Engineer: The target is a DUF3509 domain-containing protein from Pseudomonadaceae.
Target sequence: MTTPITRNTAMRLASEAFVPYGCKVRSHEADDSFSLTVHDLQGQVVLSIENIQSTQYANPLRLAGVIGQARADLQRQGRNLDPWAMPFIPDPEVLPEAPPVY
Starting binder, our first baseline: SLSLKQRARKMTRILRKAGLPKMSERQIEYLANSGVDFVAEEYPGLSDDAFIAQVVQTLVDFMRKHVGDPEAADKIQAAYNN

Modelled complex:
């Protein structure tokens, strides 16, 4: 009943969630999944999440949980992350930051 | 017991009652449906009352922790409590 978050959108949201660390996202088109890695300033991988499937990213509440847990894992390592917030519900007929009234 | 569509309509009414000025009707319905789908998948077998309570808690947590809008979270909680 909800408009699912697409793989490309989920990848974009996830890639922005780990500033100031580098984040690389890789799509796996065959099974509609993606993976991400987070790197420190030396390029060392400090977090890796494999096989994030549509069952985990299509619902915004579930995607926020995946990203939030990953951020918490890095924070438990003593790493400081810039503030991040899940963008509120996308609406395809809305300007990027201000959904329309229907 | 209520169908998932009926549970989503009940959640939509709660969210409308909350008075979320930054949200369109379409966004309210999307949020209600997303919460209902999430809880249905995570907590099978809940009674109607327990299901709605769990959806409310899930949406309150989402707004507060992930969207970063504690005012919206408080309004949703208050609409459910009243």
């Amino acid at each position: 009943m909800t408009t699912p978050i697409t793989r490309n959108t989920a990848m974009r949201l996830a890639s922005e969630a780990f500033v100031p660390y580098g984040c690389k996202v890789r799509s796996h088109e065959a099974d509609d999944s993606f993976s991400l890695t987070v790197h420190d300033l030396q390029g060392q991988v400090v977090l890796s999440i494999e096989n994030i499937q549509s069952t985990q990213y299509a619902n915004p509440l579930r995607l926020a949980g995946v990203i939030g847990q990953a951020r918490a894992d890095l924070q438990r390592q003593g790493r400081n992350l810039d503030p991040w917030a899940m963008p509120f519900i996308p609406d395809p007929e809305v300007l990027p930051e201000a959904p329309p009234v229907y | 017991s209520l169908s998932l569509k009926q549970r989503a309509r009940k959640m939509t009414r709660i969210l409308r009652k909350a008075g979320l000025p930054k949200m369109s009707e379409r966004q309210i319905e999307y949020l209600a449906n997303s919460g209902v789908d999430f809880v249905a998948e995570e907590y099978p077998g809940l009674s109607d009352d327990a299901f709605i309570a769990q959806v409310v808690q899930t949406l309150v947590d989402f707004m507060r922790k992930h969207v970063g809008d504690p005012e919206a979270a408080d309004k949703i909680q208050a609409a459910y409590n009243n």
The structures and the binding outcomes we discuss are all computed by models, so none of them should be taken as an experimental result. Which direction does binding move with M23S in the loop before helix 2, R26G in helix 2 and F62W in helix 3?

Analyst: Downward, by prediction, so the baseline stays as it is. Binder Met23 packs against target Phe88, and Ser23 hardly reaches it. Arg26 forms a salt bridge with target Asp91 and lies against Pro92; Gly26 has no side chain to do either. Trp62 keeps Leu61 and Met86 and picks up Phe88, but gives up Ala64. The likeliest reason is the lost charge pairing and greasy contact at 23 and 26, though the three swaps can't be separated.

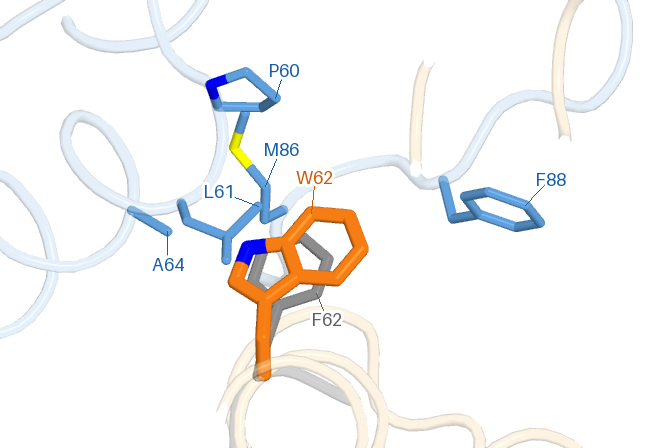
Close-up of F62W near target residues Pro60, Leu61, Ala64, Met86 and Phe88, with the old side chain in gray, the new one in orange and the target in blue. Dashes in these pictures mark polar contacts in a single prediction; only those that persist from model to model count as bonds in the text.

Engineer: Can the variant with Q27E and E41S in helix 2 and M63L in helix 3 out-bind the baseline?

Analyst: Yes, it is predicted to, and it becomes the new baseline with all three swaps. Gln27 packs on target Phe88 alone, while Glu27 also reaches Ile89 and Leu95. At 41, a salt bridge with target Arg62 gives way to a hydrogen bond from Ser41. Residue 63 has no steady target contact before or after. Elsewhere, binder Arg26 now hydrogen-bonds to the backbone of target Pro96, and Tyr30 trades its hydrogen bond to Thr3 for packing on Val94. The broader contact around 27 and 30 may be what helps, but no single swap can take the credit.

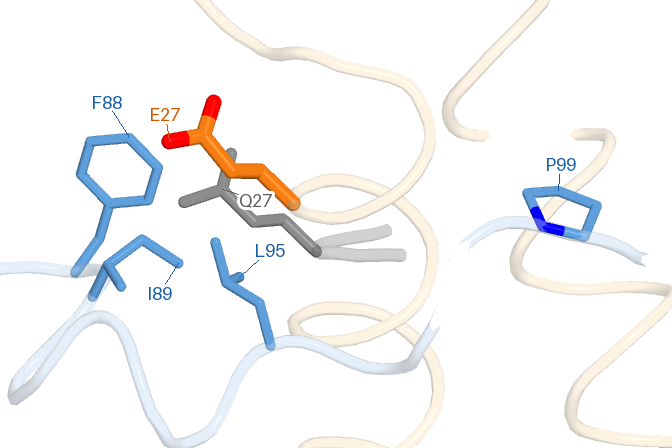
Close-up of Q27E with target residues Phe88, Ile89, Leu95 and Pro99.

Engineer: Assume E29Y and N33A in helix 2 and L59W in helix 3 were introduced. Is binding to the target predicted to drop?

Analyst: Yes, and by a large margin; the baseline holds. In it, binder Glu29 rests on target Pro96, Asn33 on Met1 and Thr2, and Leu59 on Leu61. For the variant, the model can't settle on a trustworthy placement, so there are no new contacts to read. Ala33 is too small to replace much of what Asn33 covers, and Trp59 is far bulkier than Leu. Either could contribute, and the prediction doesn't say which.

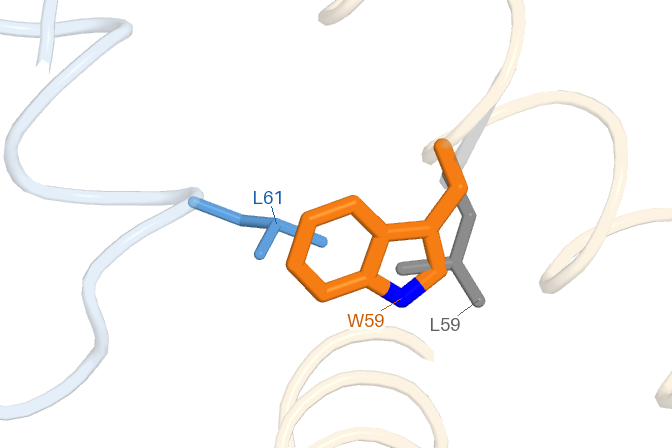
Close-up of L59W, laid onto the earlier design's pose, with target residue Leu61.

Engineer: Tell me if F38T and E42Y, both in helix 2, compromise binding.

Analyst: Yes, binding is predicted to be badly compromised, so neither swap is kept. Binder Phe38 packs on target Leu61 and Arg62, while Glu42 pairs its negative charge with the positive charge of Arg62. Thr38 is smaller and more polar, and Tyr42 carries no charge. Losing both anchors around Arg62 is a plausible cause, although the variant's own pose is too uncertain to show it.

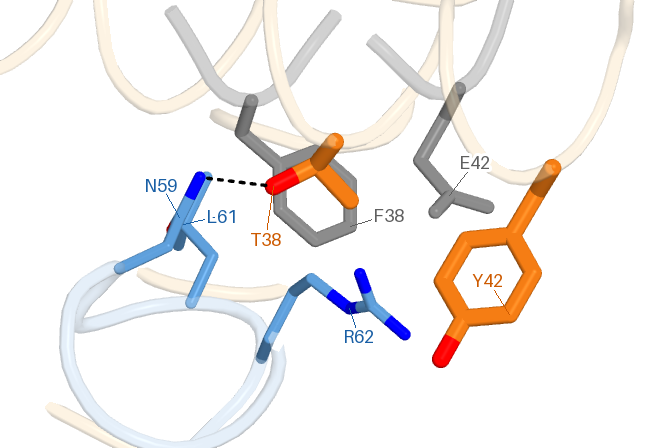
Close-up of F38T and E42Y with target residues Asn59, Leu61 and Arg62.

Engineer: Does M23H in the loop, together with T58A in helix 3, impair binding of this binder to the target?

Analyst: No, it is predicted to improve binding, and both swaps join the baseline. His23 still packs on target Phe88, as Met23 does, so an aromatic ring now meets an aromatic ring. Thr58 touches target Leu61, and Ala58 only grazes it. Binder Asp37 also gains a hydrogen bond to the backbone of target Thr2. The ring pairing at 23 may suit Phe88, but the two swaps arrive together and can't be ranked.

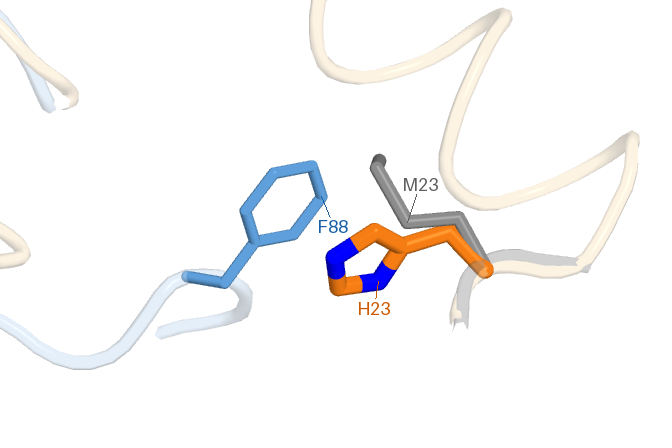
Close-up of M23H with target residue Phe88.

Engineer: Relative to the baseline, would E27I and N33L in helix 2 and H66L in helix 3 be expected to raise or lower binding to the target?

Analyst: Lower it, most likely, and by a lot; the baseline is unchanged. Yet the contacts look healthy. Ile27 keeps target Ile89 and Leu95 and adds Phe88, Leu33 keeps Thr2 and adds Met1, and Leu66 still packs on Ala64. The bond between the backbones of binder residue 66 and target Met86 survives too. Asp37 does swap its hydrogen bonds to Thr2 for one to Asn59, but that hardly explains so large a fall. The lesson is that more greasy contact doesn't guarantee a better prediction.

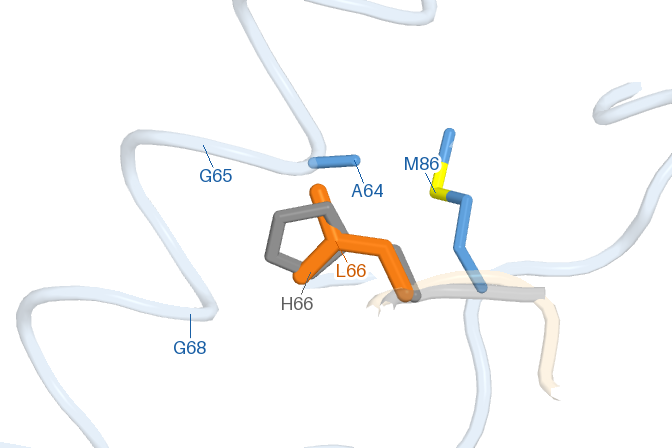
Close-up of H66L with target residues Ala64, Gly65, Gly68 and Met86.

Engineer: Which direction does binding move with H23W in the loop and E42W in helix 2?

Analyst: Downward again, by prediction, and the baseline stands. Trp23 loses the steady contact His23 has with target Phe88. Trp42 still lies against Arg62 but can't form the salt bridge Glu42 makes. Around them, binder Arg26 loses its hydrogen bond to Pro96, and Glu27 moves from Ile89 and Leu95 onto Phe88. The missing negative charge opposite Arg62 is a reasonable suspect, with the disturbance near 23 as another.

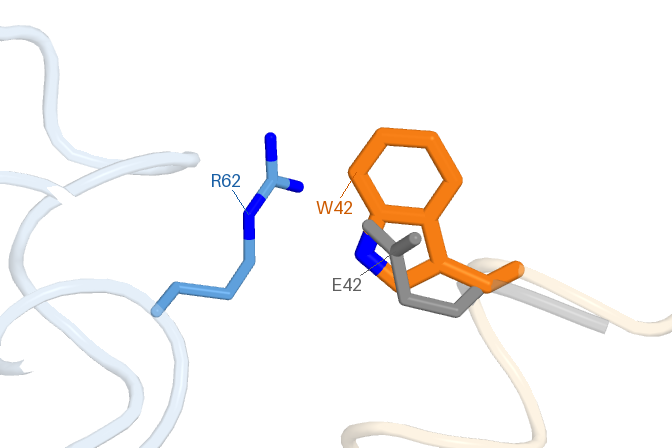
Close-up of E42W with target residue Arg62.

Engineer: Can the variant with G35Y and E42Y, both in helix 2, out-bind the baseline?

Analyst: No, it is predicted to fall far short, and the baseline remains. Gly35 only brushes target Leu61, so there is little contact to lose there, but Tyr is a very large replacement for Gly. At 42, the salt bridge with Arg62 is again at stake, since Tyr is uncharged. Added bulk at 35 and lost charge at 42 are both credible causes; with no dependable pose, they can't be told apart.

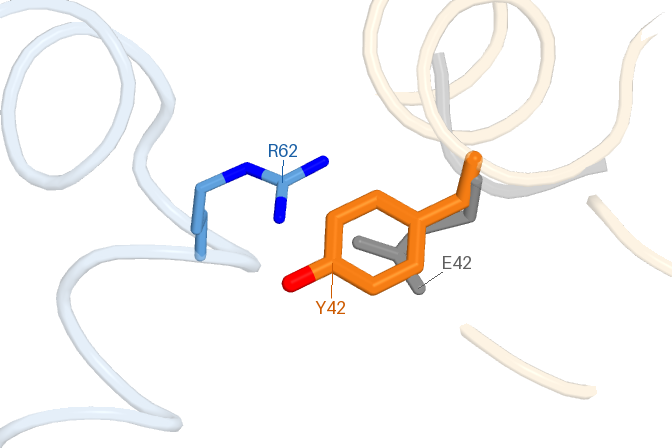
Close-up of E42Y, laid onto the earlier design's pose, with target residue Arg62.

Engineer: Assume E27A and E42P in helix 2 and A58S in helix 3 were introduced. Is binding to the target predicted to drop?

Analyst: Yes, steeply, and the baseline is kept. Glu27 packs on target Ile89 and Leu95, which the short Ala27 would struggle to cover. Pro42 has no charge for Arg62, and proline tends to disrupt a helix, which makes it the prime suspect. Position 58 touches Leu61 only lightly. The predicted pose is unreliable, so this stays an inference.

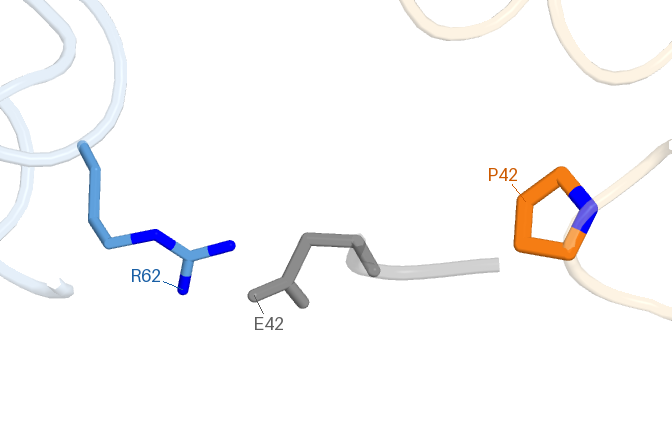
Close-up of E42P, laid onto the earlier design's pose, with target residue Arg62.

Engineer: Tell me if H23V in the loop and S34M in helix 2 compromise binding.

Analyst: Yes, binding is predicted to be heavily compromised, so the baseline stays. Val23 still packs on target Phe88. Met34 keeps its backbone's hydrogen bond to target Asn59 and its packing on Pro60, and adds Leu61. Meanwhile, binder Leu59 loses its own contact with Leu61. Perhaps the larger Met34 crowds a spot that suits a small Ser, but the contacts alone don't account for the size of the fall.

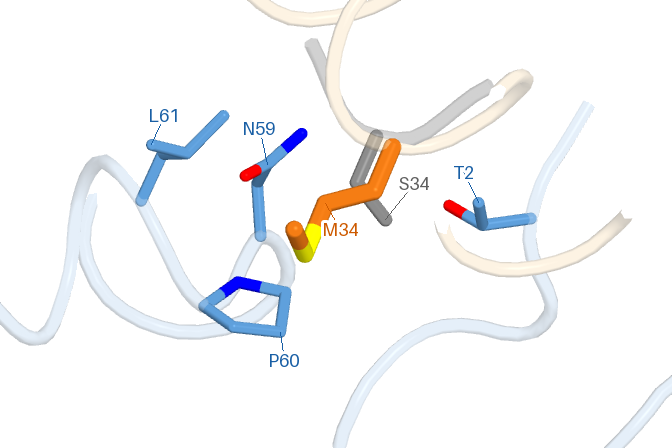
Close-up of S34M with target residues Thr2, Asn59, Pro60 and Leu61.

Engineer: Does H23W in the loop, with V67W in helix 3, impair binding of this binder to the target?

Analyst: Yes, binding is predicted to be strongly impaired, and neither swap is adopted. Trp23 packs on target Phe88 this time, and Trp67 extends Val67's contact with Met86 to Pro87 and Phe88. The costs appear elsewhere: Arg26 loses its hydrogen bond to Pro96, Glu27 loses Leu95, and Tyr30 loses Val94. Two large side chains may be displacing neighbors that already fit.

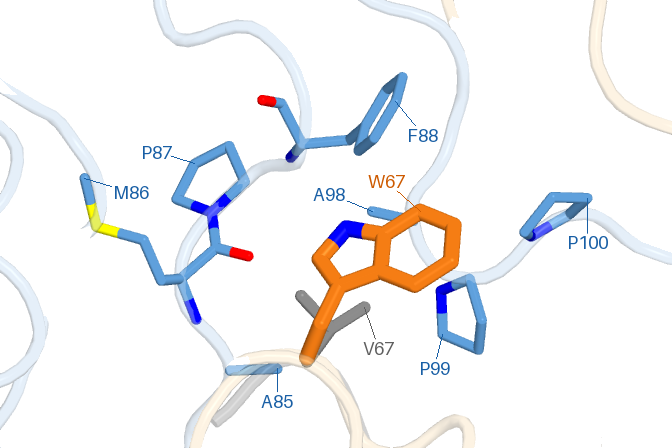
Close-up of V67W with target residues Ala85, Met86, Pro87, Phe88, Ala98, Pro99 and Pro100.

Engineer: Relative to the baseline, would K5A in helix 1, H23L in the loop and H66G in helix 3 be expected to raise or lower binding to the target?

Analyst: Lower it, most likely, leaving the baseline in place. Residue 5 has no steady target contact either way, and Leu23 still packs on Phe88. Gly66 keeps the backbone bond to target Met86 but, lacking a side chain, loses the packing on Ala64. Binder Asp37 also drops its hydrogen bonds to Thr2. Those losses fit the decline, though they don't assign it to one swap.

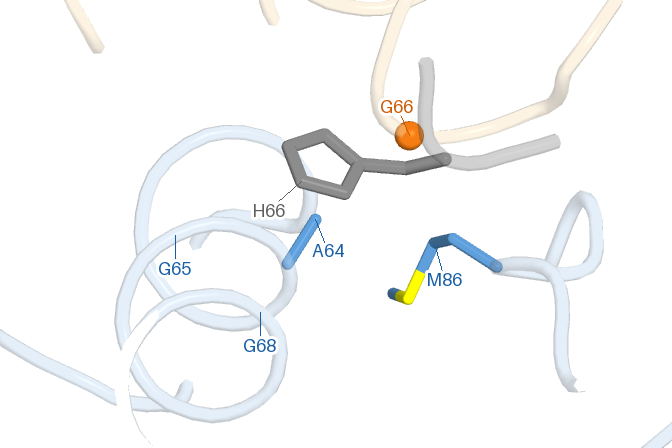
Close-up of H66G with target residues Ala64, Gly65, Gly68 and Met86.

Engineer: Which direction does binding move with F38T in helix 2 and L59M and L63Y in helix 3?

Analyst: Sharply downward, by prediction; the baseline is untouched. Phe38 packs on target Leu61 and Arg62, Leu59 on Leu61, and Leu63 on Phe88. Thr38 offers much less greasy surface than Phe, a likely weakness beside Leu61. Met59 and Tyr63 may matter as well, but the modelled complex is too unsure to show how they sit.

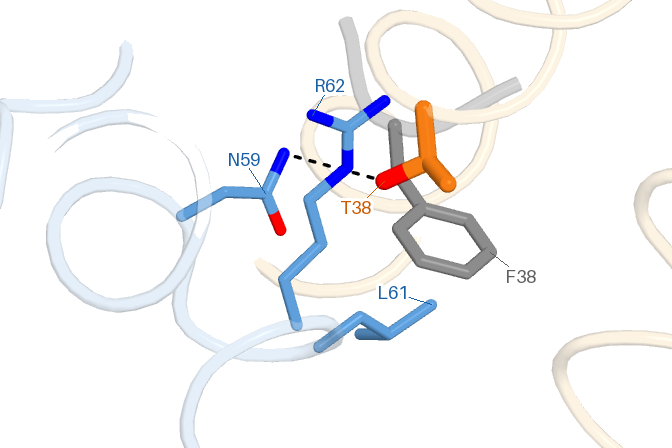
Close-up of F38T with target residues Asn59, Leu61 and Arg62.

Engineer: Can the variant with Y30M and E42D, both in helix 2, out-bind the baseline?

Analyst: No, it is predicted to fall short, and the baseline carries on. Tyr30 touches six target residues: Thr2, Pro60, Ile89, Pro90, Val94 and Leu95. Met30 manages only Ile89 and Asp91. Asp42 keeps the salt bridge with Arg62 but, being shorter than Glu, loses the packing. Hydrogen bonds from Arg26, Asp37 and Ser41 vanish too. The shrunken contact at 30 is the most visible loss.

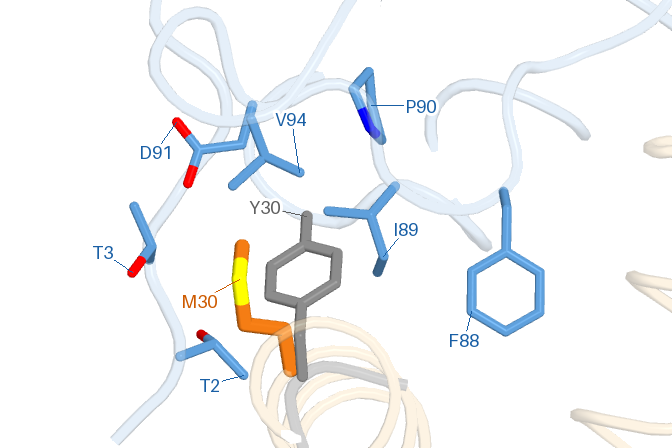
Close-up of Y30M with target residues Thr2, Thr3, Phe88, Ile89, Pro90, Asp91 and Val94.

Engineer: Assume Y30F and S34A in helix 2 and F62Q in helix 3 were introduced. Is binding to the target predicted to drop?

Analyst: Yes, a large drop is predicted, and the baseline stays put. Phe30 differs from Tyr only by a missing hydroxyl, and Ala34 is a similarly modest change from Ser. Gln62 is the bigger shift: it puts a polar side chain where Phe62 packs on target Pro60, Leu61, Ala64 and Met86. That mismatch is the likeliest culprit, but the variant has no reliable pose to confirm it.

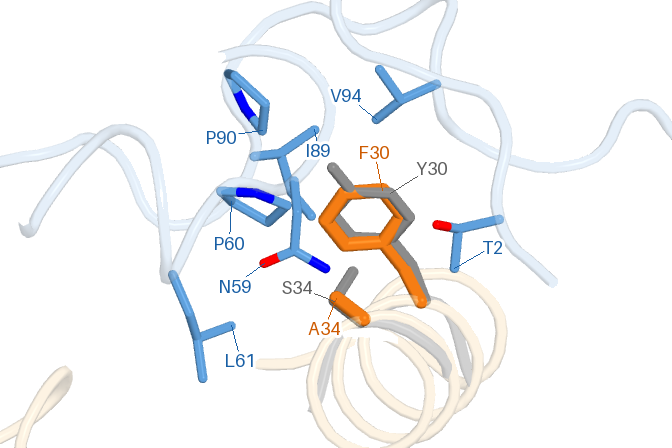
Close-up of Y30F and S34A, laid onto the earlier design's pose, with target residues Thr2, Asn59, Pro60, Leu61, Ile89, Pro90 and Val94.

Engineer: Tell me if E29Q and E42K in helix 2 and L59K in helix 3 compromise binding.

Analyst: Yes, severely, according to the prediction, so the baseline is retained. Lys42 sets a positive charge against target Arg62, turning attraction into repulsion. Lys59 puts another charge where Leu59 packs on Leu61. Glu29 only skims Pro96, so E29Q looks less important. The charge clash is a sound inference, but no settled pose backs it up.

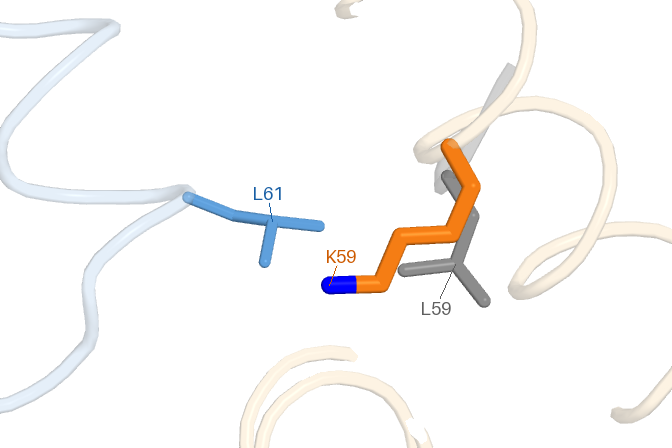
Close-up of L59K, laid onto the earlier design's pose, with target residue Leu61.

Engineer: Does R26F with E29K, both in helix 2, impair binding of this binder to the target?

Analyst: Yes, binding is predicted to be greatly impaired, and the baseline holds. Arg26 hydrogen-bonds to the backbone of target Pro96 and packs on it. In the variant the whole binder takes up a different pose, with Phe26 against Gly68, Gln69 and Ala72 and Lys29 making no steady contact. A greasy ring can't replace Arg26's polar bond, which may help explain why the original placement is lost.

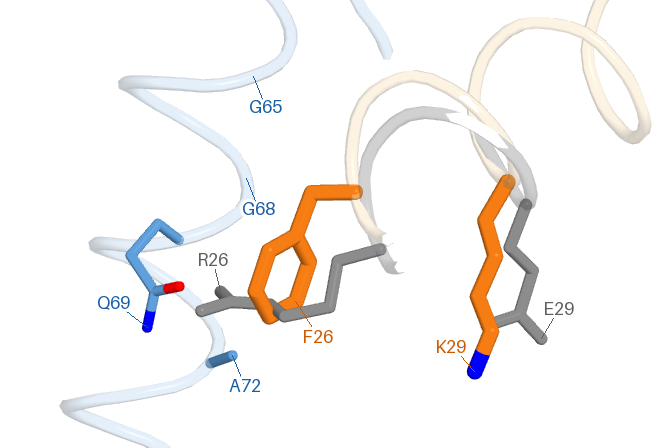
Close-up of R26F and E29K, with the old binder laid onto the new pose, and target residues Gly65, Gly68, Gln69 and Ala72.

Engineer: Relative to the baseline, would R26H and F38L in helix 2 and A58L in helix 3 be expected to raise or lower binding to the target?

Analyst: Lower it, most likely; the baseline survives. His26 barely meets target Leu95 and Pro96 and loses Arg26's hydrogen bond. Leu38 still packs on Leu61 and Arg62, and Leu58 touches Leu61 as lightly as Ala58 does. Tyr30 and Phe62 each lose a proline contact. The weakened hold at 26 is the clearest change, though not proof of cause.

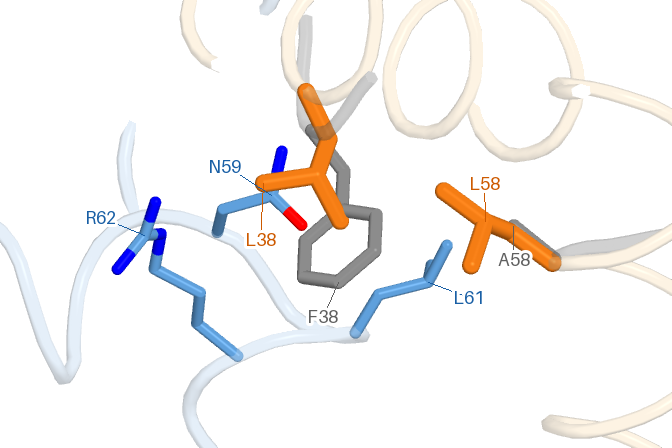
Close-up of F38L and A58L with target residues Asn59, Leu61 and Arg62.

Engineer: Which direction does binding move with Y30L and L31F, both in helix 2?

Analyst: Downward, by prediction, so nothing is carried forward. Leu30 retains only Ile89 of Tyr30's six target partners, while Phe31 packs on Phe88 just as Leu31 does. Arg26 and Asp37 lose hydrogen bonds, and Glu42 loses its packing on Arg62. Leu is probably too small to span Tyr30's site.

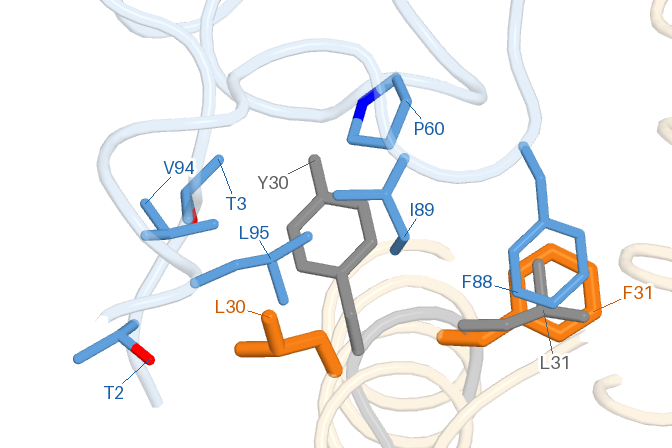
Close-up of Y30L and L31F with target residues Thr2, Thr3, Pro60, Phe88, Ile89, Val94 and Leu95.

Engineer: Where does that leave the design?

Analyst: The overall best is the start plus Q27E, E41S, M63L, M23H and T58A, and it is predicted to bind far better than the start.
Final binder: SLSLKQRARKMTRILRKAGLPKHSEREIEYLANSGVDFVASEYPGLSDDAFIAQVVQALVDFLRKHVGDPEAADKIQAAYNN

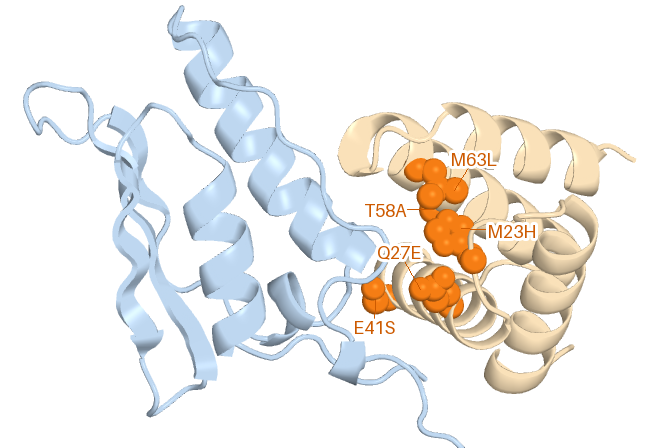
The whole final complex, with the target in pale blue, the binder in pale orange and the side chains that differ from the start as orange spheres.

Engineer: So what does this target want from a binder?

Analyst: Every variant combines swaps, so these are leanings in the predictions, not isolated effects. Helix 2 carries much of the interface. At 30, the predictions favor Tyr, whose broad contact Met and Leu don't match; Phe fares badly too, but only alongside other swaps. At 42 they favor Glu, which both pairs with and packs on target Arg62. Tyr, Trp, Pro, Lys and even Asp all appear in weaker variants. At 26, Arg suits the Pro96 backbone better than Gly, His or Phe appear to.

Against target Leu61, keep greasy side chains: Phe at 38 and 62, Leu at 59. Polar or charged replacements there come with large predicted losses, and Trp at 62 doesn't help either. Small Ser at 34 and His at 66 also look worth keeping. Facing Phe88, His23 belongs to the best design, while Trp, Val and Leu there appear only in weaker ones. Glu27 is favored over Ala or Ile, for reasons the contacts leave open.

Above all, avoid losing the negative charge opposite Arg62, and don't count on extra bulk or extra greasy contact to improve the prediction.